# Designing a minibinder against RecU

The target is the Holliday junction resolvase RecU from *Inquilinus limosus*.

Target sequence: MFEDHFTLMGKAAHVHRITDTAEVRGLNKTGFTKEQPSDFIVTENGVMYYAEVKSSSNPTSFPLSQIERGQRSAMIKQTAAGGLYFLFIHCLTKNIWFKVPAGVVLNAPKASLPWSSLNEYQWSIACKT

Starting binder sequence: SNEREVDPAMLIIILYVLADRIKAGEKPELVFLNVSDRQYEMGKAIAEAFMKEEGLEIEITRENQ

Predicted complex (target, then binder):
Amino acid sequence: MFEDHFTLMGKAAHVHRITDTAEVRGLNKTGFTKEQPSDFIVTENGVMYYAEVKSSSNPTSFPLSQIERGQRSAMIKQTAAGGLYFLFIHCLTKNIWFKVPAGVVLNAPKASLPWSSLNEYQWSIACKT
Amino acid sequence: SNEREVDPAMLIIILYVLADRIKAGEKPELVFLNVSDRQYEMGKAIAEAFMKEEGLEIEITRENQ
Repeated sequence: MFEDHFTLMGKAAHVHRITDTAEVRGLNKTGFTKEQPSDFIVTENGVMYYAEVKSSSNPTSFPLSQIERGQRSAMIKQTAAGGLYFLFIHCLTKNIWFKVPAGVVLNAPKASLPWSSLNEYQWSIACKT
Repeated sequence: SNEREVDPAMLIIILYVLADRIKAGEKPELVFLNVSDRQYEMGKAIAEAFMKEEGLEIEITRENQ
């Protein structure tokens, strides 16, 4: 059963990847828009949120310029509607992942978020290459 | 405590990213950090099932920090 594979310690999740076709990957031949709210739609224990994946090799901070205009607009609209939006950020130099609420990004006082300011959002998974 | 919780949604999102990287020729390793034996076994089973459906293999390990 598909959901049984995603149940871990009483949590169940359905992860839907929004972009699946070659026509969407920037070929742009059909006029399909590249402005999507996020990479994924997630339902976890009955709660739905948008999830965007970002990565950066910057050794000290995540530059907010990596957030596309359409994604920033979606973060604002989702938050204003009382919905949820998370950024899953991979620090490539440390191989650490963070799950960051959109509010942290929207309320950032500078054009970047120091990696050290994200420690409370760090997850239990790393990727080594 | 020092234990970290494995979120199934985050695990699946990371697996999509890793599958893309493997298809691009990278050889990433999935590492579970500071997890219980049960969390590791269940997380590894999910990761293996995911990669099997993709026709891929990945190195899966655990570490304590």

Nothing here was measured: every structure and every effect on binding is a model's prediction.

## The binder's strand and N-terminal loop

What does L30F, in the binder's strand, do for target engagement? Probably nothing much. Leu30 only grazes target Ile125 and Ala126, and the larger Phe30 finds no lasting partner. Nearby, binder Leu33 loses its backbone hydrogen bond to target Ser124. The starting design remains the incumbent, the best so far.

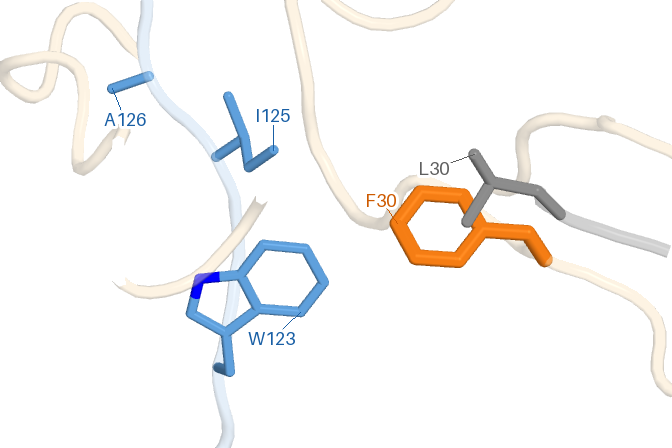
L30F near target Trp123, Ile125 and Ala126, with the old side chain gray, the new one orange and the target's residues blue. Here and below, any dashes link polar atoms that lie close in one sampled model; the text follows the consensus of the predictions, so the two can differ.

What's the binding verdict on E5D? Indifferent, with no real change predicted. Glu5, in the binder's N-terminal loop, forms a salt bridge with target Lys11. Aspartate keeps the charge but is a carbon shorter and hardly reaches the lysine. The bridge seems dispensable here, and the incumbent stays.

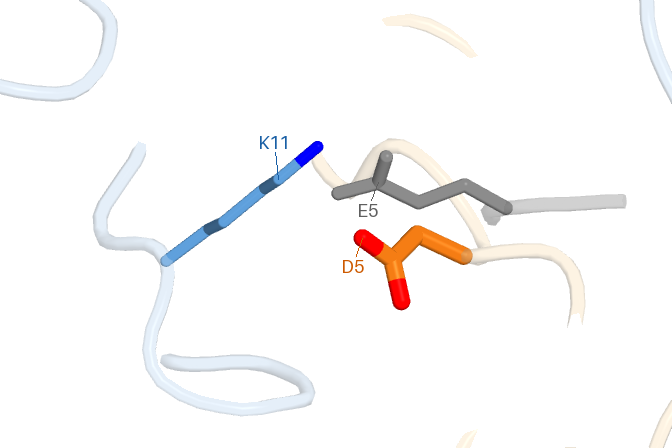
E5D beside target Lys11.

Is R4M+L11A an upgrade or a downgrade? A predicted downgrade, and it is dropped. In the incumbent, loop residue Arg4 rests against target Gln122, and Leu11 in the first helix against target Ile125. The variant cannot be placed reliably. Removing a charge or shrinking a hydrophobic side chain could each be responsible.

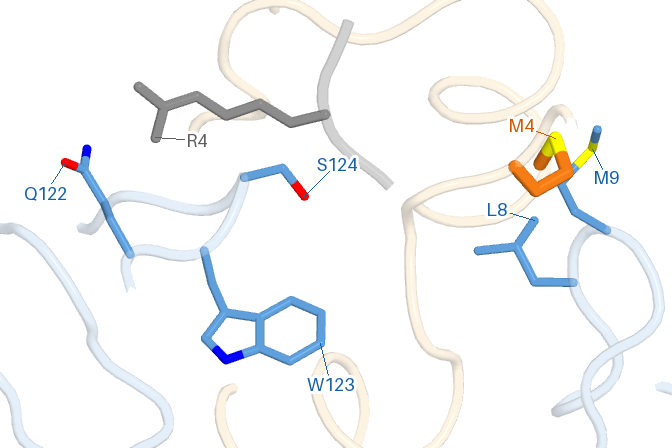
R4M, with the variant laid onto the earlier pose, near target Met9, Gln122 and Trp123.

## The first helix

How does P8V+N34A affect engagement? It probably strengthens it. Near the start of the helix, Pro8 lies against target Leu8, Lys11 and Ala13; Val8 keeps Ala13 and exchanges the others for Phe6. Loop position 34 makes no lasting contact as either residue, and binder Arg21 loses its hydrogen bond to target His90. A branched hydrocarbon against an aromatic ring is a plausible benefit, but neither substitution is tested alone. Both enter the new incumbent.

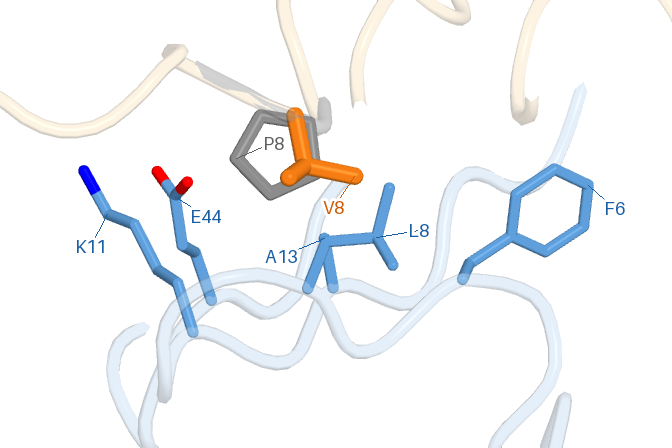
P8V among target Phe6, Leu8, Lys11 and Ala13.

What's the verdict on I13V? Unfavorable: weaker predicted binding. Binder Ile13 sits against target Phe40 and Phe88, and so does Val13, so the partners alone do not explain the result. Valine has one carbon fewer and may fill the space between the rings less snugly. Ile13 stays.

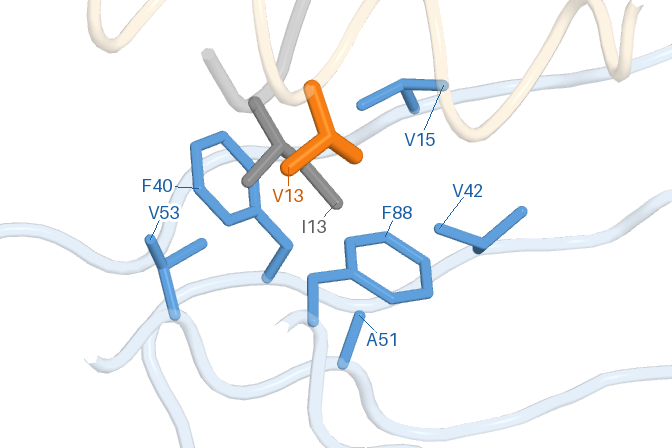
I13V with target Phe40, Val42 and Phe88.

Is D7N+Y16W a step up or down? Down, by prediction. Asp7, just before the helix, lies near the like-charged target Glu44, but forms a salt bridge with target Lys99 and touches Trp123. Neutral Asn7 hydrogen-bonds to Glu44 and gives up the other two. Trp16 keeps the tyrosine's contacts with target Arg17 and Phe40 but loses Val15, while binder Ile14 leaves target Trp97. Relieving a repulsion may not repay these losses, and neither substitution is kept.

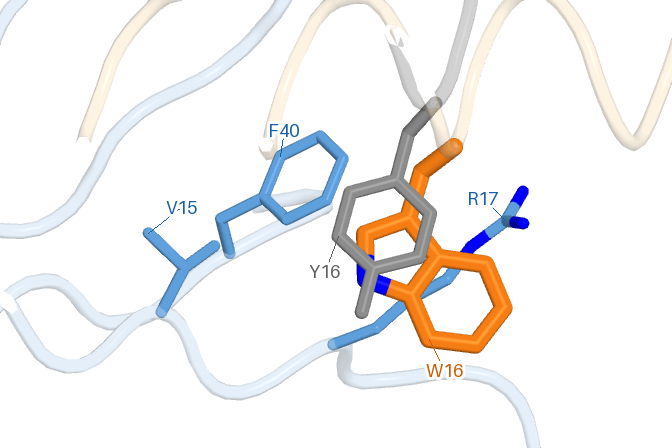
Y16W beside target Val15, Arg17 and Phe40.

## The helix and its flanking segments

What follows from V31T+L33I? Probably no change in engagement. Binder Val31 leans on target Lys128, whereas Thr31 makes a backbone hydrogen bond to target Ala126. Just past the strand, Ile33 touches Ala126 as Leu33 does. Both swaps roughly preserve size, which may be why they are tolerated. The incumbent stands.

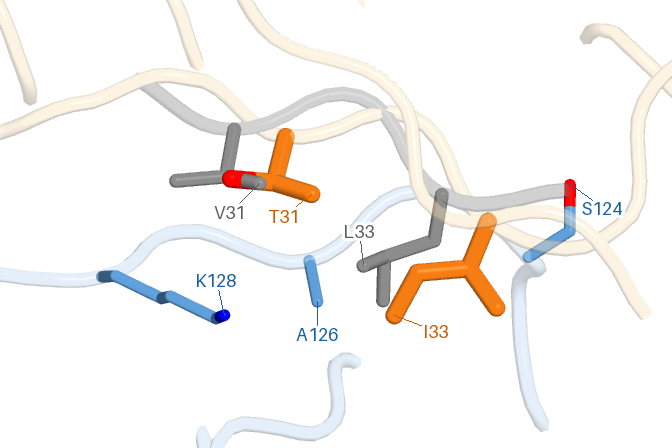
V31T+L33I alongside target Ser124, Ala126 and Lys128.

What's the verdict on V6Y+V8H? Unfavorable, with binding expected to weaken. In the loop, Tyr6 settles against target Ile125, which Val6 only brushes. His8 abandons target Phe6 and Ala13 for Lys11 and a hydrogen bond, involving backbone, with Glu44. These new contacts may be poor compensation for the valine's nonpolar fit, though the tyrosine could also be at fault. Both valines stay.

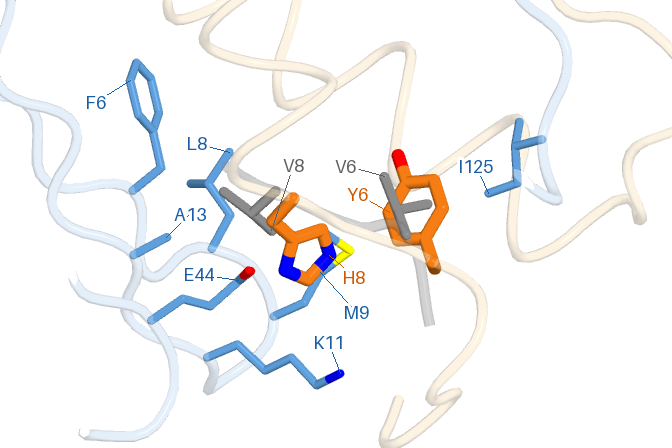
V6Y+V8H near target Phe6, Lys11, Ala13, Glu44 and Ile125.

Is E5F+L11V an upgrade or a downgrade? A modelled downgrade, so it is set aside. Binder Glu5 now lies against target Met9, while Phe5 only skims target Lys11 and Trp123. Position 11 is marginal as leucine or valine, and binder Ile14 loses contact with target Trp123. A hydrophobic ring presumably earns little without a surface to cover.

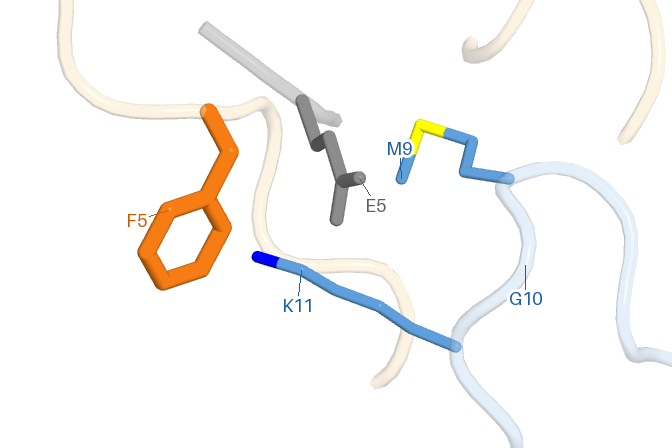
E5F near target Met9, Gly10 and Lys11.

What does L18R+E29N do to engagement? It probably weakens it greatly. Helix residue Leu18 has no lasting target contact, and loop residue Glu29 only grazes target Lys128 and Thr129, yet the variant has no dependable pose. The contacts do not explain this, though both substitutions make the binder more positive and one removes a hydrophobic side chain. Neither is kept.

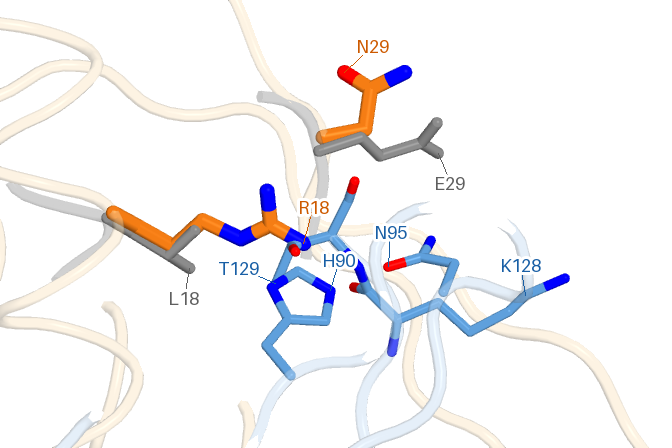
L18R+E29N, with the variant laid onto the earlier pose, near target His90, Asn95, Lys128 and Thr129.

## The target's aromatic surface and its edges

What's the verdict on L30F+V31S? Favorable: stronger predicted binding. The pose shifts, and Phe30 lies against target Trp123, where Leu30 has no steady partner. Ser31 gives up the valine's contact with target Lys128 and brushes Asn95 and Trp97. Binder Glu5 gains a backbone hydrogen bond with target Cys127, while binder Glu63 loses its salt bridge to target Lys128.

Why does L30F fare differently than in the first round? Perhaps the small, polar Ser31 permits an arrangement in which the rings meet, although the substitutions at 8 and 34 are also present now. This pair joins the incumbent.

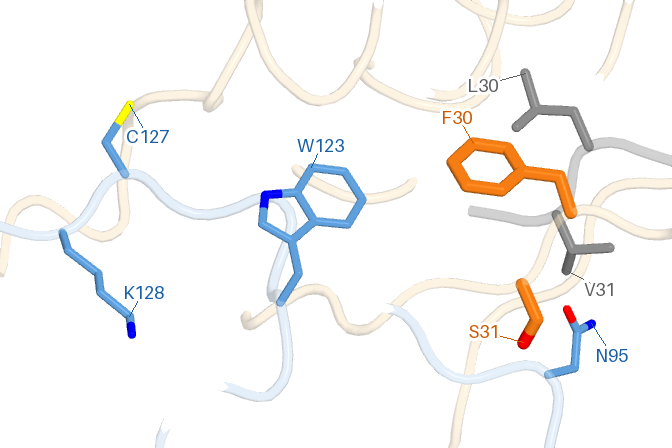
L30F+V31S with target Asn95, Trp123, Cys127 and Lys128.

Is Y16W+A34K a step up or down? A large predicted step down. Trp16 adds target Arg17 to the tyrosine's contact with Phe40, and Lys34, like Ala34, hardly meets the target. The pose moves again, breaking hydrogen bonds from binder Glu5 to target Cys127 and from binder Asp7 to target Trp123 and Ile125. Y16W has now appeared in two losing pairs, which makes its bulk suspect without isolating it. The incumbent holds.

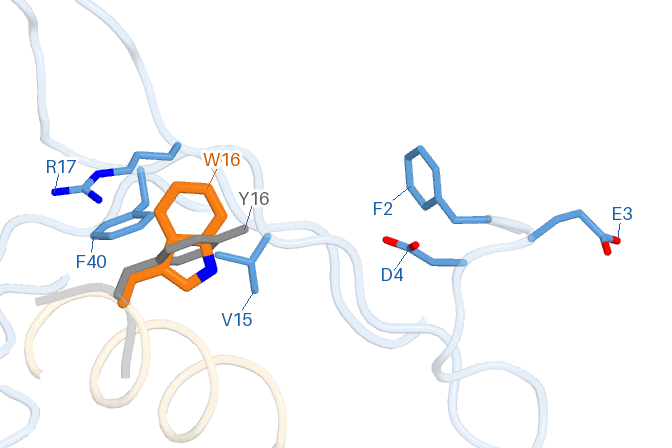
Y16W near target Val15, Arg17 and Phe40.

What happens to engagement with E5L+M10F? It probably becomes much weaker. Leu5 keeps the backbone bond to target Cys127 but cannot form the salt bridge that Glu5 makes with target Lys11 in this pose. In the helix, Met10 nestles among target Phe88, Trp97, Lys99 and Trp123; Phe10 touches all of these and Phe98 too. A rigid ring may crowd that site, or the lost charge may matter. The pair is discarded.

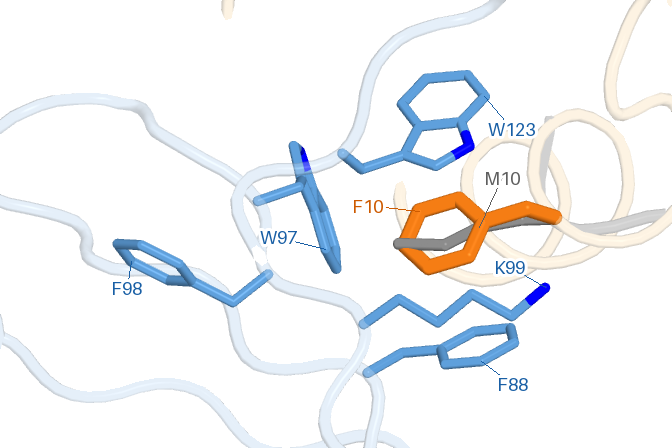
M10F among target Phe88, Trp97, Phe98, Lys99 and Trp123.

What's the verdict on L33E+E53K? Strongly unfavorable by prediction, and neither is kept. Binder Leu33 rests on target Gln122 and Ser124 and shares a backbone hydrogen bond with Ile125, which Glu33 merely grazes. In the second helix, Glu53 touches target Phe2 and hydrogen-bonds to the backbone of Met1; Lys53 does neither. The binder's Asp7 also loses target Lys99, and its Phe32 loses target Trp123. The new charges seem to loosen the interface well beyond their own positions.

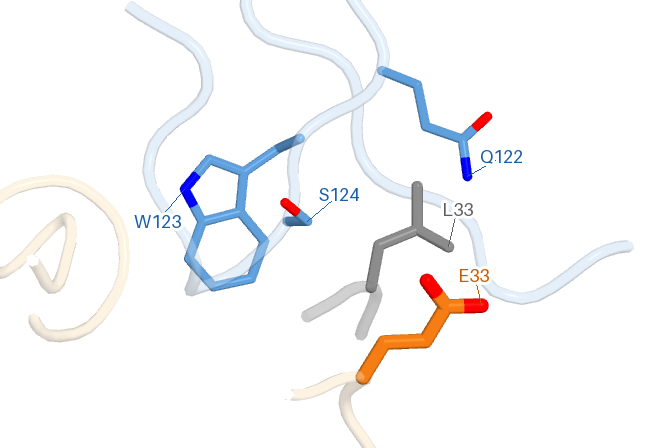
L33E beside target Gln122, Trp123 and Ser124.

## Around target Trp123

Is D7E+L11Q an upgrade or a downgrade? Neither; a predicted sideways move. The longer Glu7 keeps the salt bridge to target Lys99 and escapes Glu44, but loses the aspartate's hydrogen bonds to Trp123 and Ile125. Gln11 lies against target Trp123, like Leu11, and reaches Ile125. Elsewhere, binder Val8 and Ala9 gain backbone hydrogen bonds to target Glu44, while binder Glu5 loses its bond to target Cys127. Gains and losses apparently balance, and the incumbent stays.

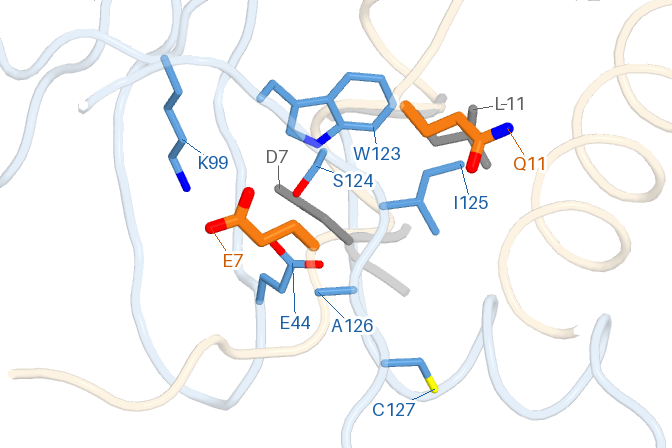
D7E+L11Q with target Glu44, Lys99, Trp123 and Ile125.

What does F30R do for engagement? It probably weakens it sharply. Binder Phe30 rests on target Trp123, whereas Arg30 finds no lasting partner. Its neighbors suffer too: binder Phe32 leaves target Trp123, and binder Glu29 loses a hydrogen bond to target Asn95. This lone substitution suggests that, in the incumbent's pose, a nonpolar ring holds the strand in place as a flexible cation cannot. Phe30 stays.

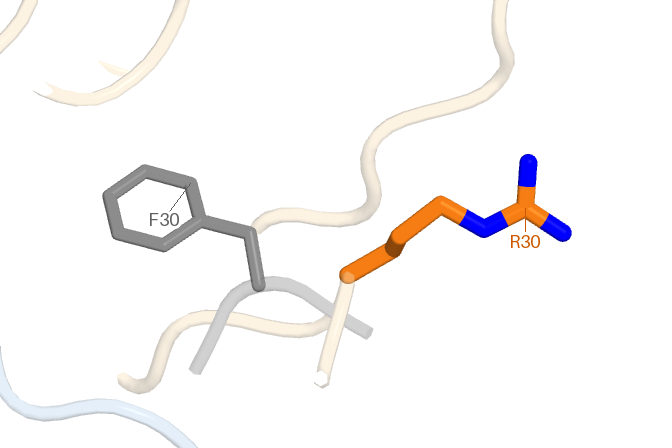
F30R, with the old binder laid onto the new pose and no target residue close enough to be drawn.

What's the verdict on M10A? Favorable, with stronger binding predicted. Ala10 keeps the methionine's contacts with target Phe88 and Trp123 and gives up Trp97 and Lys99. Around it, binder Ile13 trades target Val15 for Val42, binder Ile14 gains target Phe88, and binder Phe30 gains target Trp97. A small, helix-favoring side chain may let its neighbors settle closer, which also fits the poor showing of the pair containing M10F. This variant becomes the incumbent.

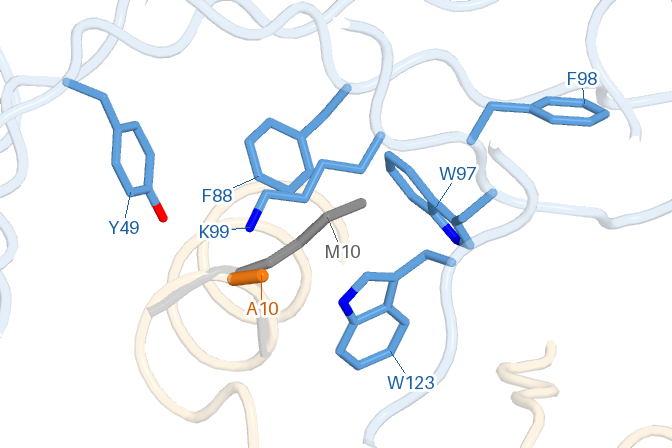
M10A among target Phe88, Trp97, Lys99 and Trp123.

## What the target wants

The best design overall carries P8V+M10A+L30F+V31S+N34A. Its modelled interface is confident, and it is predicted to bind far better than the start.

Final binder sequence: SNEREVDVAALIIILYVLADRIKAGEKPEFSFLAVSDRQYEMGKAIAEAFMKEEGLEIEITRENQ

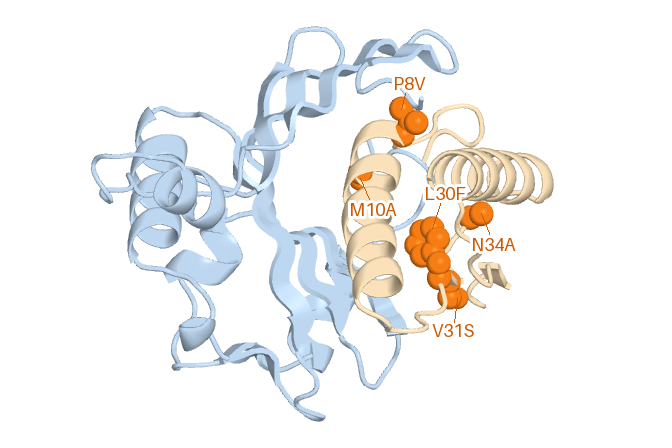
The whole final complex, with the target pale blue, the binder pale orange and the side chains that differ from the start as orange spheres.

The predictions favor a closely fitted nonpolar face over the target's aromatic residues. Binder Val8 and Ile12 meet target Phe6, while binder Ile13 and Ile14 cover target Phe40, Phe88, Trp97 and Trp123. Size matters in both directions: position 13 prefers isoleucine to valine, but position 10 prefers alanine to methionine. On the strand, the favored arrangement has Phe30 against target Trp97 and Trp123, a small Ser31 beside it, and Phe32 and Leu33 along target residues 122 to 125.

Polar contacts border this face. The predictions support an acid at binder position 7 for target Lys99, and the best design retains binder Asp20 against target Arg17, binder Arg21 against target His90, and backbone pairing with target Ile125 and Cys127, though none of these is tested alone.

The clearest things to avoid are arginine at binder position 30 and valine at 13. Bulkier rings at 8, 10 or 16 and new charges at 18 or 33 also accompany weaker predicted binding, but only in pairs, so those warnings are less certain.